User: What chemical problem does this site on the D-alanyl carrier protein from Bacillota pose for a nanobody?

Target: MDFEEIALEILKNVCDTDEISEDPDMDLFEAGFIDSLAVINIILEIEEKFNLRLQPTDLTKTNISTINHFKSFLEKLEKSGKISQ

Starting nanobody: QVQLQESGGGVVGPGGSLRLACAFSGRTPSIKLEAWFRQTPGEERDFVAAILTSSGITSYGDFVEGRFTITRDNAKNTVNLQMNFLKPEDTADYYCAAKPSARSRRNFIYWGQGTQVTVSS

This is the structural model for those sequences.
Amino acid sequence: MDFEEIALEILKNVCDTDEISEDPDMDLFEAGFIDSLAVINIILEIEEKFNLRLQPTDLTKTNISTINHFKSFLEKLEKSGKISQ
Amino acid sequence: QVQLQESGGGVVGPGGSLRLACAFSGRTPSIKLEAWFRQTPGEERDFVAAILTSSGITSYGDFVEGRFTITRDNAKNTVNLQMNFLKPEDTADYYCAAKPSARSRRNFIYWGQGTQVTVSS
Repeated sequence: MDFEEIALEILKNVCDTDEISEDPDMDLFEAGFIDSLAVINIILEIEEKFNLRLQPTDLTKTNISTINHFKSFLEKLEKSGKISQ
Repeated sequence: QVQLQESGGGVVGPGGSLRLACAFSGRTPSIKLEAWFRQTPGEERDFVAAILTSSGITSYGDFVEGRFTITRDNAKNTVNLQMNFLKPEDTADYYCAAKPSARSRRNFIYWGQGTQVTVSS
């Protein structure tokens, strides 16, 4: 499973732009690309794509603050057995 | 067709509280995200609060600052907004909204007609 590609797809959809792909380490909150509504939409995207239910404590601001952080978060979900291959 | 109906709006003094309710009726598709928005004349709608129907995870607009709480009552099929410590800047029309999937980024498909909240000093 290509989590770099999946993380980018989800974030592009939520942000409705390809602009974020230019810097995978850019802080998406500070740059104004994601806000509190975007956060809950990201959670919904994960739950639908992977057919799972997240707990409130599974996702932190840091986990989604950059494309690379979000990729790492998705990899952790796979490692913990929440995402099947 | 699904129908959303808000209630609980009204006039309150600064620091007061109101509880808004949004009842879902009619042919209801599987709803995944339920939310409250607000709007003042001439401005775009502001996000207030949302709740995932699956997990109960919530999110709030920054201006809420811990003063509002969104909850869902599954038995009554309602989504509620408890509003405390109200300020004059909270004066707006409040709308409940819902969407059935993540497919549409920020677009909520189903909307209520709105309920007015007025916080007068």

Reply: The binder has to cover a greasy helical surface, the target's Leu37, Ile40, Ile43 and Leu44, while accommodating the acidic side chains around it. Every structure and binding effect here is computed rather than measured. Numbering runs sequentially along each chain, without an antibody scheme, and the starting design is the current lead.

User: Does I51Y with F108I compromise binding relative to the current lead?

Reply: Yes, severely, in the prediction. The binder's Ile51 only grazes target Ile40, while its Phe108 rests on target Leu37. The mutant has no reliable pose, so neither change can be singled out.

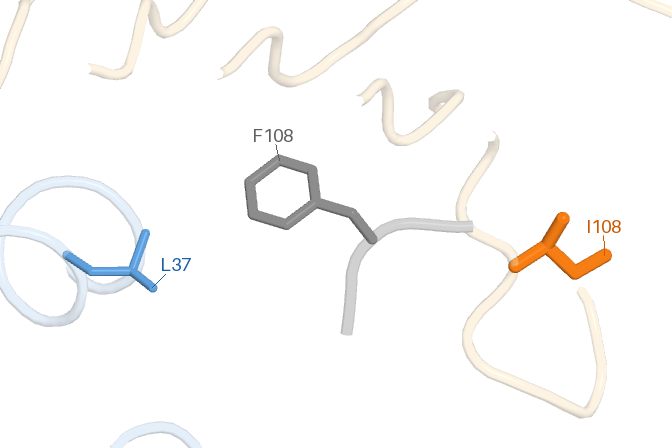
F108I near target Leu37, overlaid on the earlier pose, with the old side chain gray, the new one orange and the target blue. The close-ups each come from a single predicted structure, whose polar contacts are dashed; some don't hold up in repeat predictions, and the text doesn't count them.

User: Assuming the L33I, I57V mutant were built, would it beat the current lead?

Reply: Probably not; it would fall short. Binder Ile33 keeps target Ile40 and adds Asn41 and Leu44, but the shorter Val57 in CDR2 loses target Leu54 and Gln55. Binder Ser59 also slips off target Ile40, so thinner CDR2 packing may outweigh the gain.

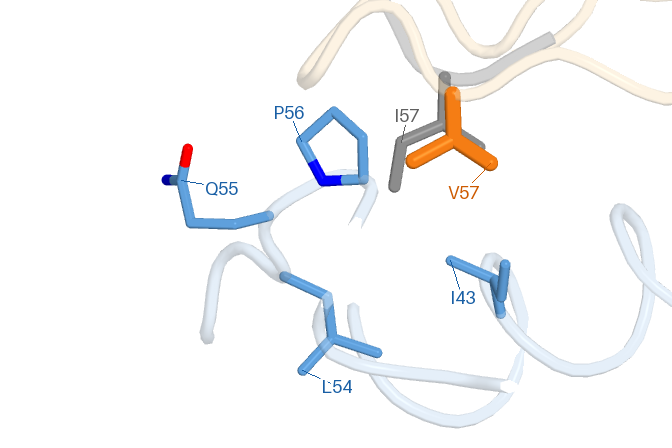
I57V beside target Ile43, Leu54, Gln55 and Pro56.

User: Briefly: L33D with S54T, and binding?

Reply: Predicted to impair it greatly, with no dependable pose. Binder Leu33 lies against target Ile40, and binder Ser54 hydrogen-bonds to target Glu47 and Arg53. Burying a carboxylate against isoleucine is a plausible cost, though it is not isolated.

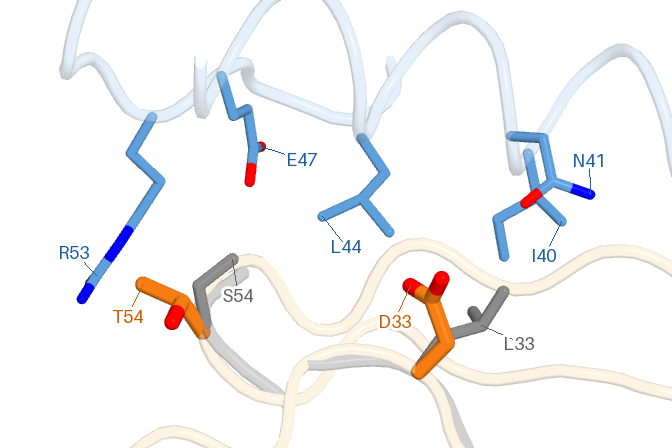
L33D and S54T overlaid on the earlier pose, near target Ile40, Glu47 and Arg53.

User: Is the effect of S54A with S101Q on affinity positive, negative, or null?

Reply: Null, as modelled. Binder Ala54 trades serine's hydrogen bonds for packing against target Arg53, suggesting those bonds are dispensable. Binder Gln101, like the serine before it, only skims target Leu44 and Glu48. Neither change is kept.

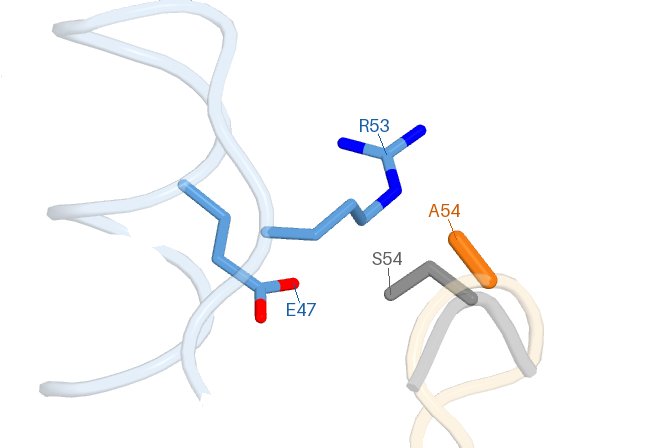
S54A beside target Glu47 and Arg53.

User: Does R103G with R106D compromise binding?

Reply: No, it's a predicted improvement, and this mutant becomes the current lead. Both CDR3 positions touch the target only lightly, before and after. The gain appears at binder Arg105, which adds a salt bridge and packing with target Asp35, plus a backbone hydrogen bond to target Val14. Removing bulky, positive neighbours may let that arginine settle.

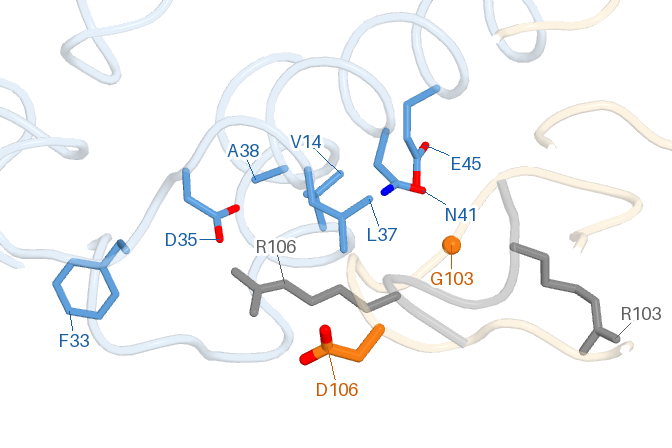
R103G and R106D near target Val14, Asp35, Leu37 and Glu45.

User: Would a mutant with S55R, I57F, K99L and G103L beat the current lead?

Reply: Probably not; it would fall far short. Leucine cannot reproduce binder Lys99's hydrogen bond to target Asn41, and the other changes add bulk, including where binder Ile57 meets target Ile43 and Pro56. With no trustworthy pose, the cause stays open.

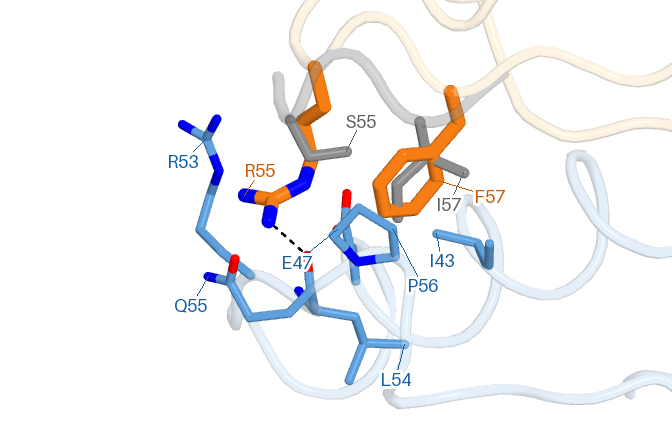
I57F and S55R near target Ile43, Glu47, Arg53 and Pro56.

User: Briefly: S101A, A102Q, S104G and F108V, and binding?

Reply: Expected to impair it badly. The nanobody sits differently, and none of the changed residues holds a steady contact. Binder Ala102 had fitted against target Leu44, Glu45 and Glu48, and binder Phe108 against target Leu37. Glutamine may be too large for the first spot, or valine too small for the second.

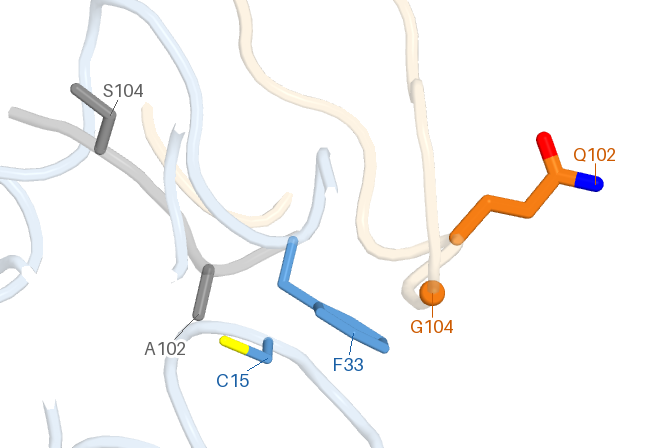
A102Q and S104G near target Cys15 and Phe33, with the old binder laid onto the new pose.

User: Is the effect of L52H, S55G, G103A and R105D positive, negative, or null?

Reply: Strongly negative for predicted affinity, with no credible pose. Histidine brings polarity where binder Leu52 covers target Ile40, Ile43 and Leu44. Aspartate reverses the charge that pairs binder Arg105 with target Asp35. Either could do the damage.

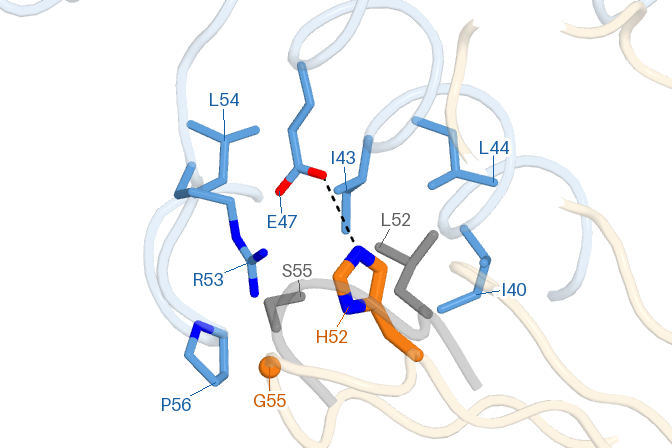
L52H and S55G near target Ile40, Ile43, Leu44 and Arg53.

User: Do K32R, S54R, S101T and F108E together compromise binding?

Reply: Yes, heavily, in the model, and the pose changes. Binder Arg32 pairs with target Glu47, whereas the lysine paired with Glu48, and the other changed positions lose steady contact. Replacing Phe108's ring with a charge probably suits target Leu37 poorly.

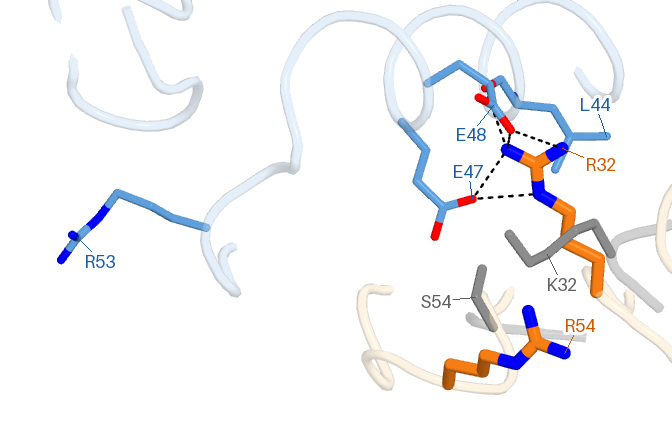
K32R and S54R near target Leu44, Glu47, Glu48 and Arg53.

User: If the A50E, G103T mutant were built, would it outdo the current lead?

Reply: Probably not; it would trail far behind, and no clear pose emerges. Binder Ala50 sits against target Ile40, where glutamate would add both size and charge. Threonine might also restrict CDR3 where Gly103 brushes target Asn41 and Glu45.

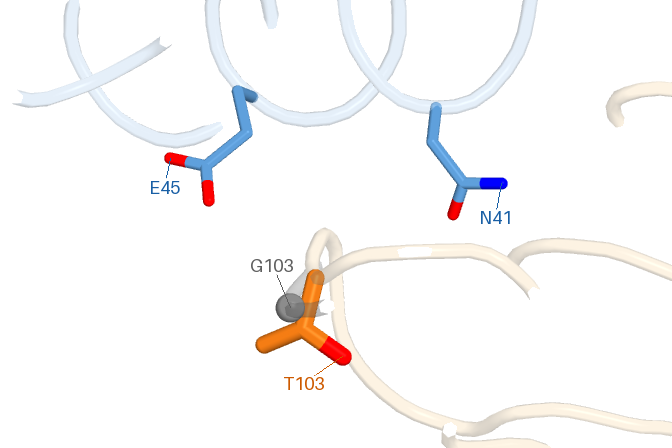
G103T overlaid on the earlier pose, near target Asn41 and Glu45.

User: Briefly: K32R with L52I, and binding?

Reply: No real effect is predicted, so the current lead stays. Binder Arg32 preserves the packing on target Leu44 and the salt bridge to Glu48, while binder Ile52 still covers target Ile40, Ile43 and Leu44. Similar chemistry seems to do the same job.

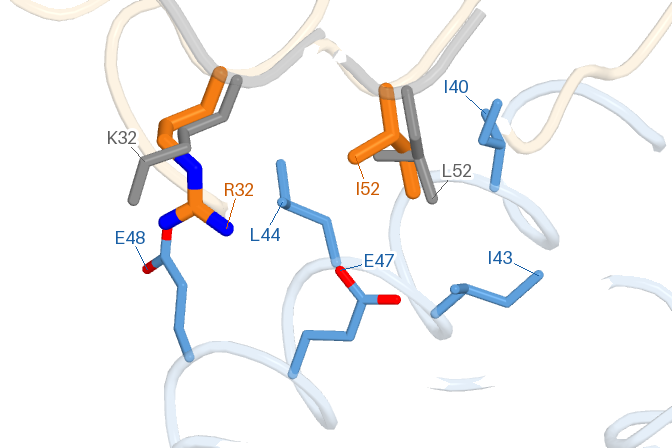
K32R and L52I beside target Ile40, Ile43, Leu44 and Glu48.

User: Is the effect of I57F with R105S positive, negative, or null?

Reply: Negative for computed affinity. Binder Phe57 keeps target Ile43 and Pro56 and adds Gln55. Binder Ser105, however, gives up arginine's hold on target Val14, Asp35, Leu37 and Ala38, which is the likelier cause.

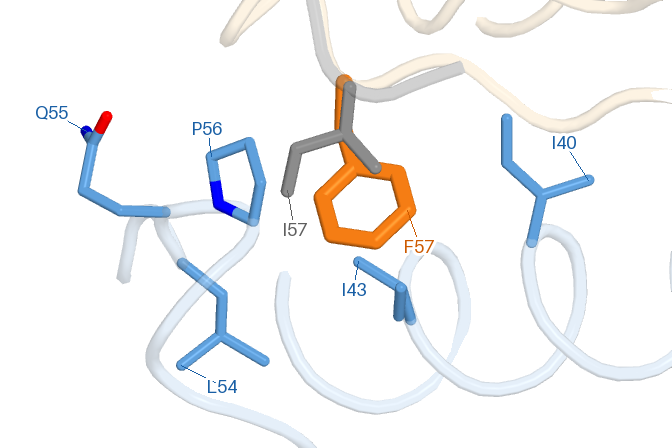
I57F beside target Ile43, Gln55 and Pro56.

User: Do S54G, S101R, N107A and I109D compromise binding?

Reply: No, they're predicted to improve it, and all four join the current lead. The contacts don't explain why. Binder Gly54 drops the hydrogen bonds to target Glu47 and Arg53, binder Arg101 merely grazes target Leu44 and Glu48, and binder positions 107 and 109 have no lasting contact before or after.

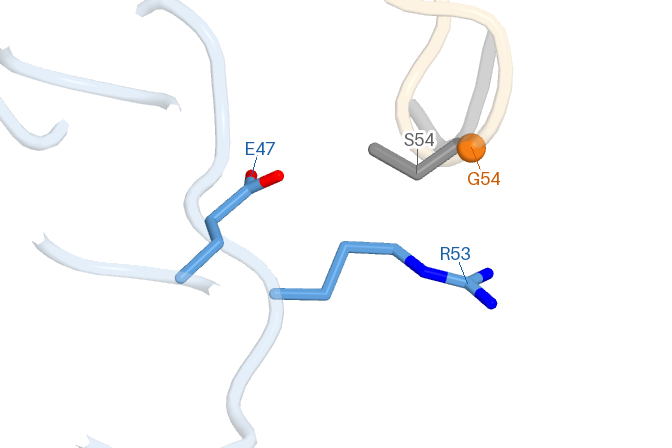
S54G beside target Glu47 and Arg53.

User: Would a mutant with P29D, K32R, E34V and L52I beat the current lead?

Reply: Probably not; they'd be even, so nothing is carried forward. Binder positions 29 and 34 remain off the interface. Its Arg32 keeps target Leu44, and its Ile52 covers the same hydrophobic patch as leucine.

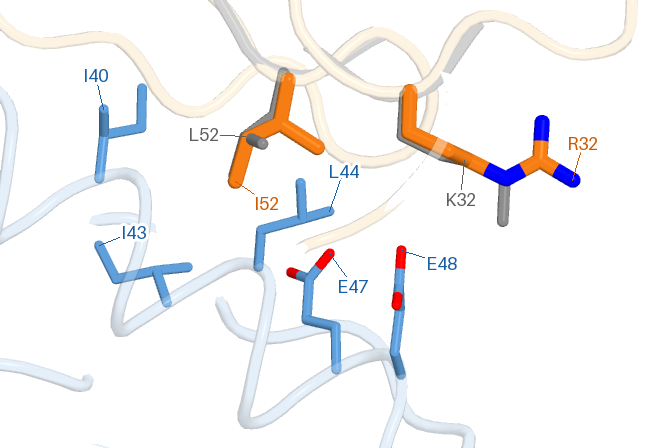
K32R and L52I near target Ile40, Ile43 and Leu44.

User: Briefly: L33T, S55A, S59W and G103L, and binding?

Reply: Predicted to impair it sharply, leaving the pose uncertain. Binder Ser59 hydrogen-bonds to the backbone of target Ser36 and, like binder Leu33, touches target Ile40. Tryptophan may not fit there, and threonine offers less hydrophobic surface than leucine.

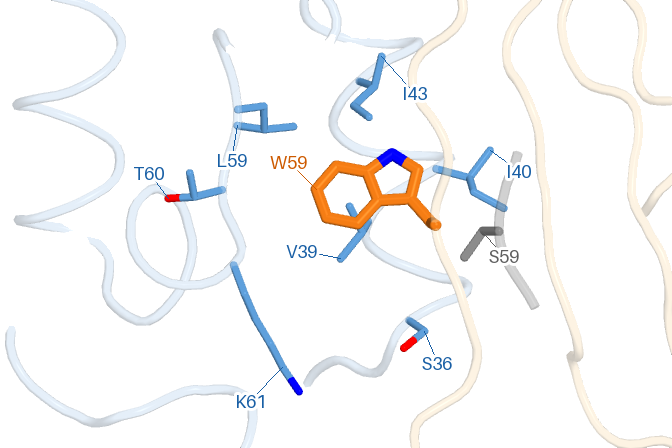
S59W near target Ser36, Val39 and Ile40.

User: Is the effect of S55F, I57V, S59K and A102S positive, negative, or null?

Reply: Very negative, as predicted. Binder Phe55 gains packing on target Arg53, Leu54 and Gln55, and binder Ser102 adds a hydrogen bond to target Glu48. Yet binder Val57 retains only target Pro56, and binder Lys59 loses the bond to target Ser36. The new contacts apparently cannot replace the old.

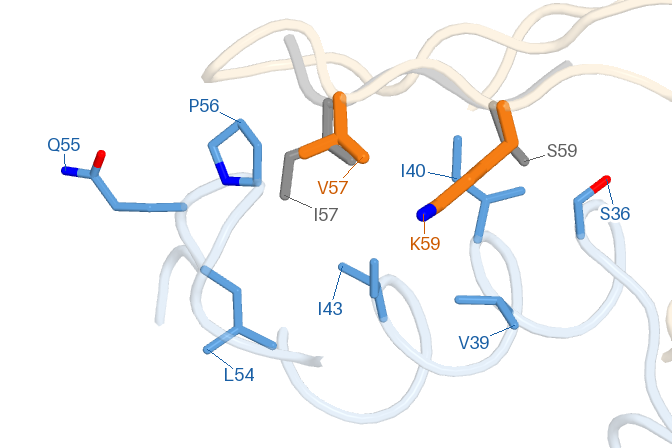
I57V and S59K near target Ser36, Ile40, Ile43 and Pro56.

User: Do K32I, A50T, S59N and S104G compromise binding?

Reply: Yes, the computed loss is large, with no reliable pose. Binder Ala50 and Ser59 both lie against target Ile40, so larger replacements may crowd it. Losing binder Lys32, on target Leu44, also removes a positive charge near the acidic rim.

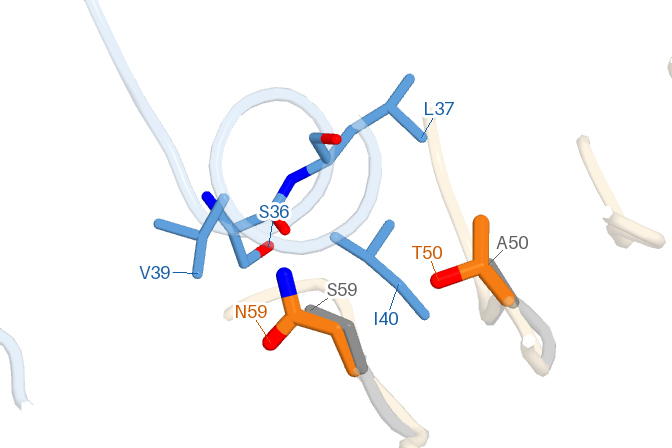
A50T and S59N overlaid on the earlier pose, near target Ser36, Leu37 and Ile40.

User: Assuming the R101S, G103R mutant were built, would it beat the current lead?

Reply: Probably not; it would fall short. Binder Arg103 gains a salt bridge to target Glu45 but approaches the like-charged Lys49, and binder Lys32 pairs with target Glu48. Meanwhile, binder Arg105 loses target Asp35 and its backbone bond to Val14. Those contacts coexisted with binder Ser101 earlier, which suggests that Gly103 is what permits them.

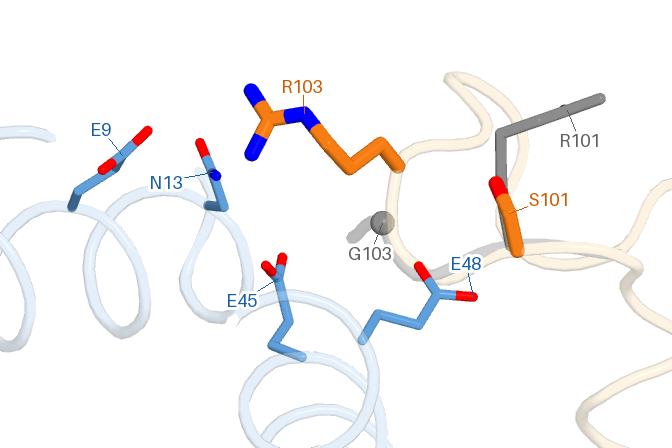
R101S and G103R near target Asn13, Glu45 and Glu48.

User: Briefly: L33N, I51Q, I57D and R101Y, and binding?

Reply: Expected to impair it severely, with no convincing pose. Binder Leu33 covers target Ile40, and binder Ile57 covers target Ile43 and the loop from Leu54 to Pro56. Polar replacements would probably shed water there with little in return.

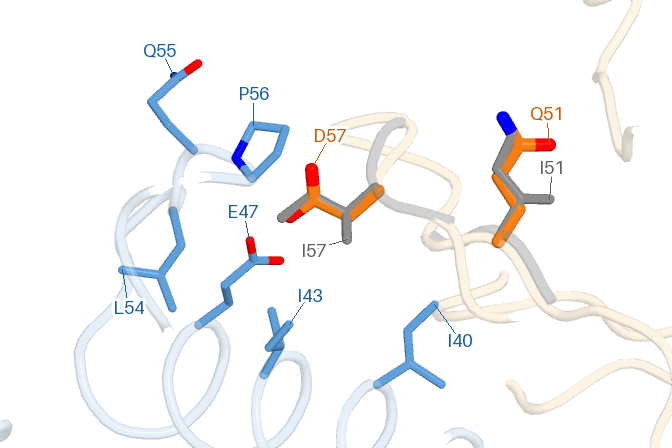
I51Q and I57D overlaid on the earlier pose, near target Ile40, Ile43 and Pro56.

User: Which design is best overall?

Reply: The one carrying S54G, S101R, R103G, R106D, N107A and I109D. It is predicted to bind far better than the start, with a confidently modelled interface.

Final nanobody: QVQLQESGGGVVGPGGSLRLACAFSGRTPSIKLEAWFRQTPGEERDFVAAILTGSGITSYGDFVEGRFTITRDNAKNTVNLQMNFLKPEDTADYYCAAKPRAGSRDAFDYWGQGTQVTVSS

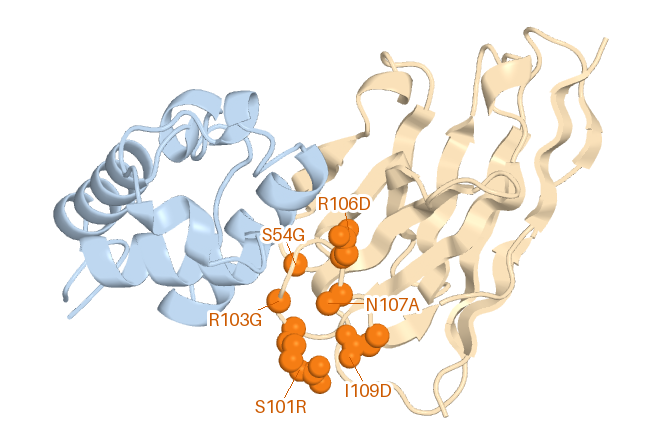
The whole final complex, with the target pale blue, the binder pale orange and side chains that differ from the start as orange spheres.

User: What does this target want from a binder?

Reply: The predictions favor hydrophobic cover for its exposed helix. The binder's Phe37, Phe47 and Phe108 meet target Leu37, while its Leu33, small Ala50 and Leu52 gather around target Ile40. Isoleucine also serves at binder position 52, and Ile57 extends the cover to target Pro56.

Around that core, they favor well-placed polar groups: binder Ser59 and the Tyr60 backbone at target Ser36, binder Lys99 at target Asn41, and lysine or arginine at binder position 32. In CDR3, they favor a compact Ala102, and Arg105 paired with target Asp35, apparently helped by a flexible Gly103. The hydrogen bonds from binder position 54 appear optional.

They argue against charged or polar residues on the hydrophobic patch, shortening the binder's Ile57, enlarging its Ala50 or Ser59, and replacing its Arg105. Because every mutant combines changes, these preferences for individual positions remain inferences.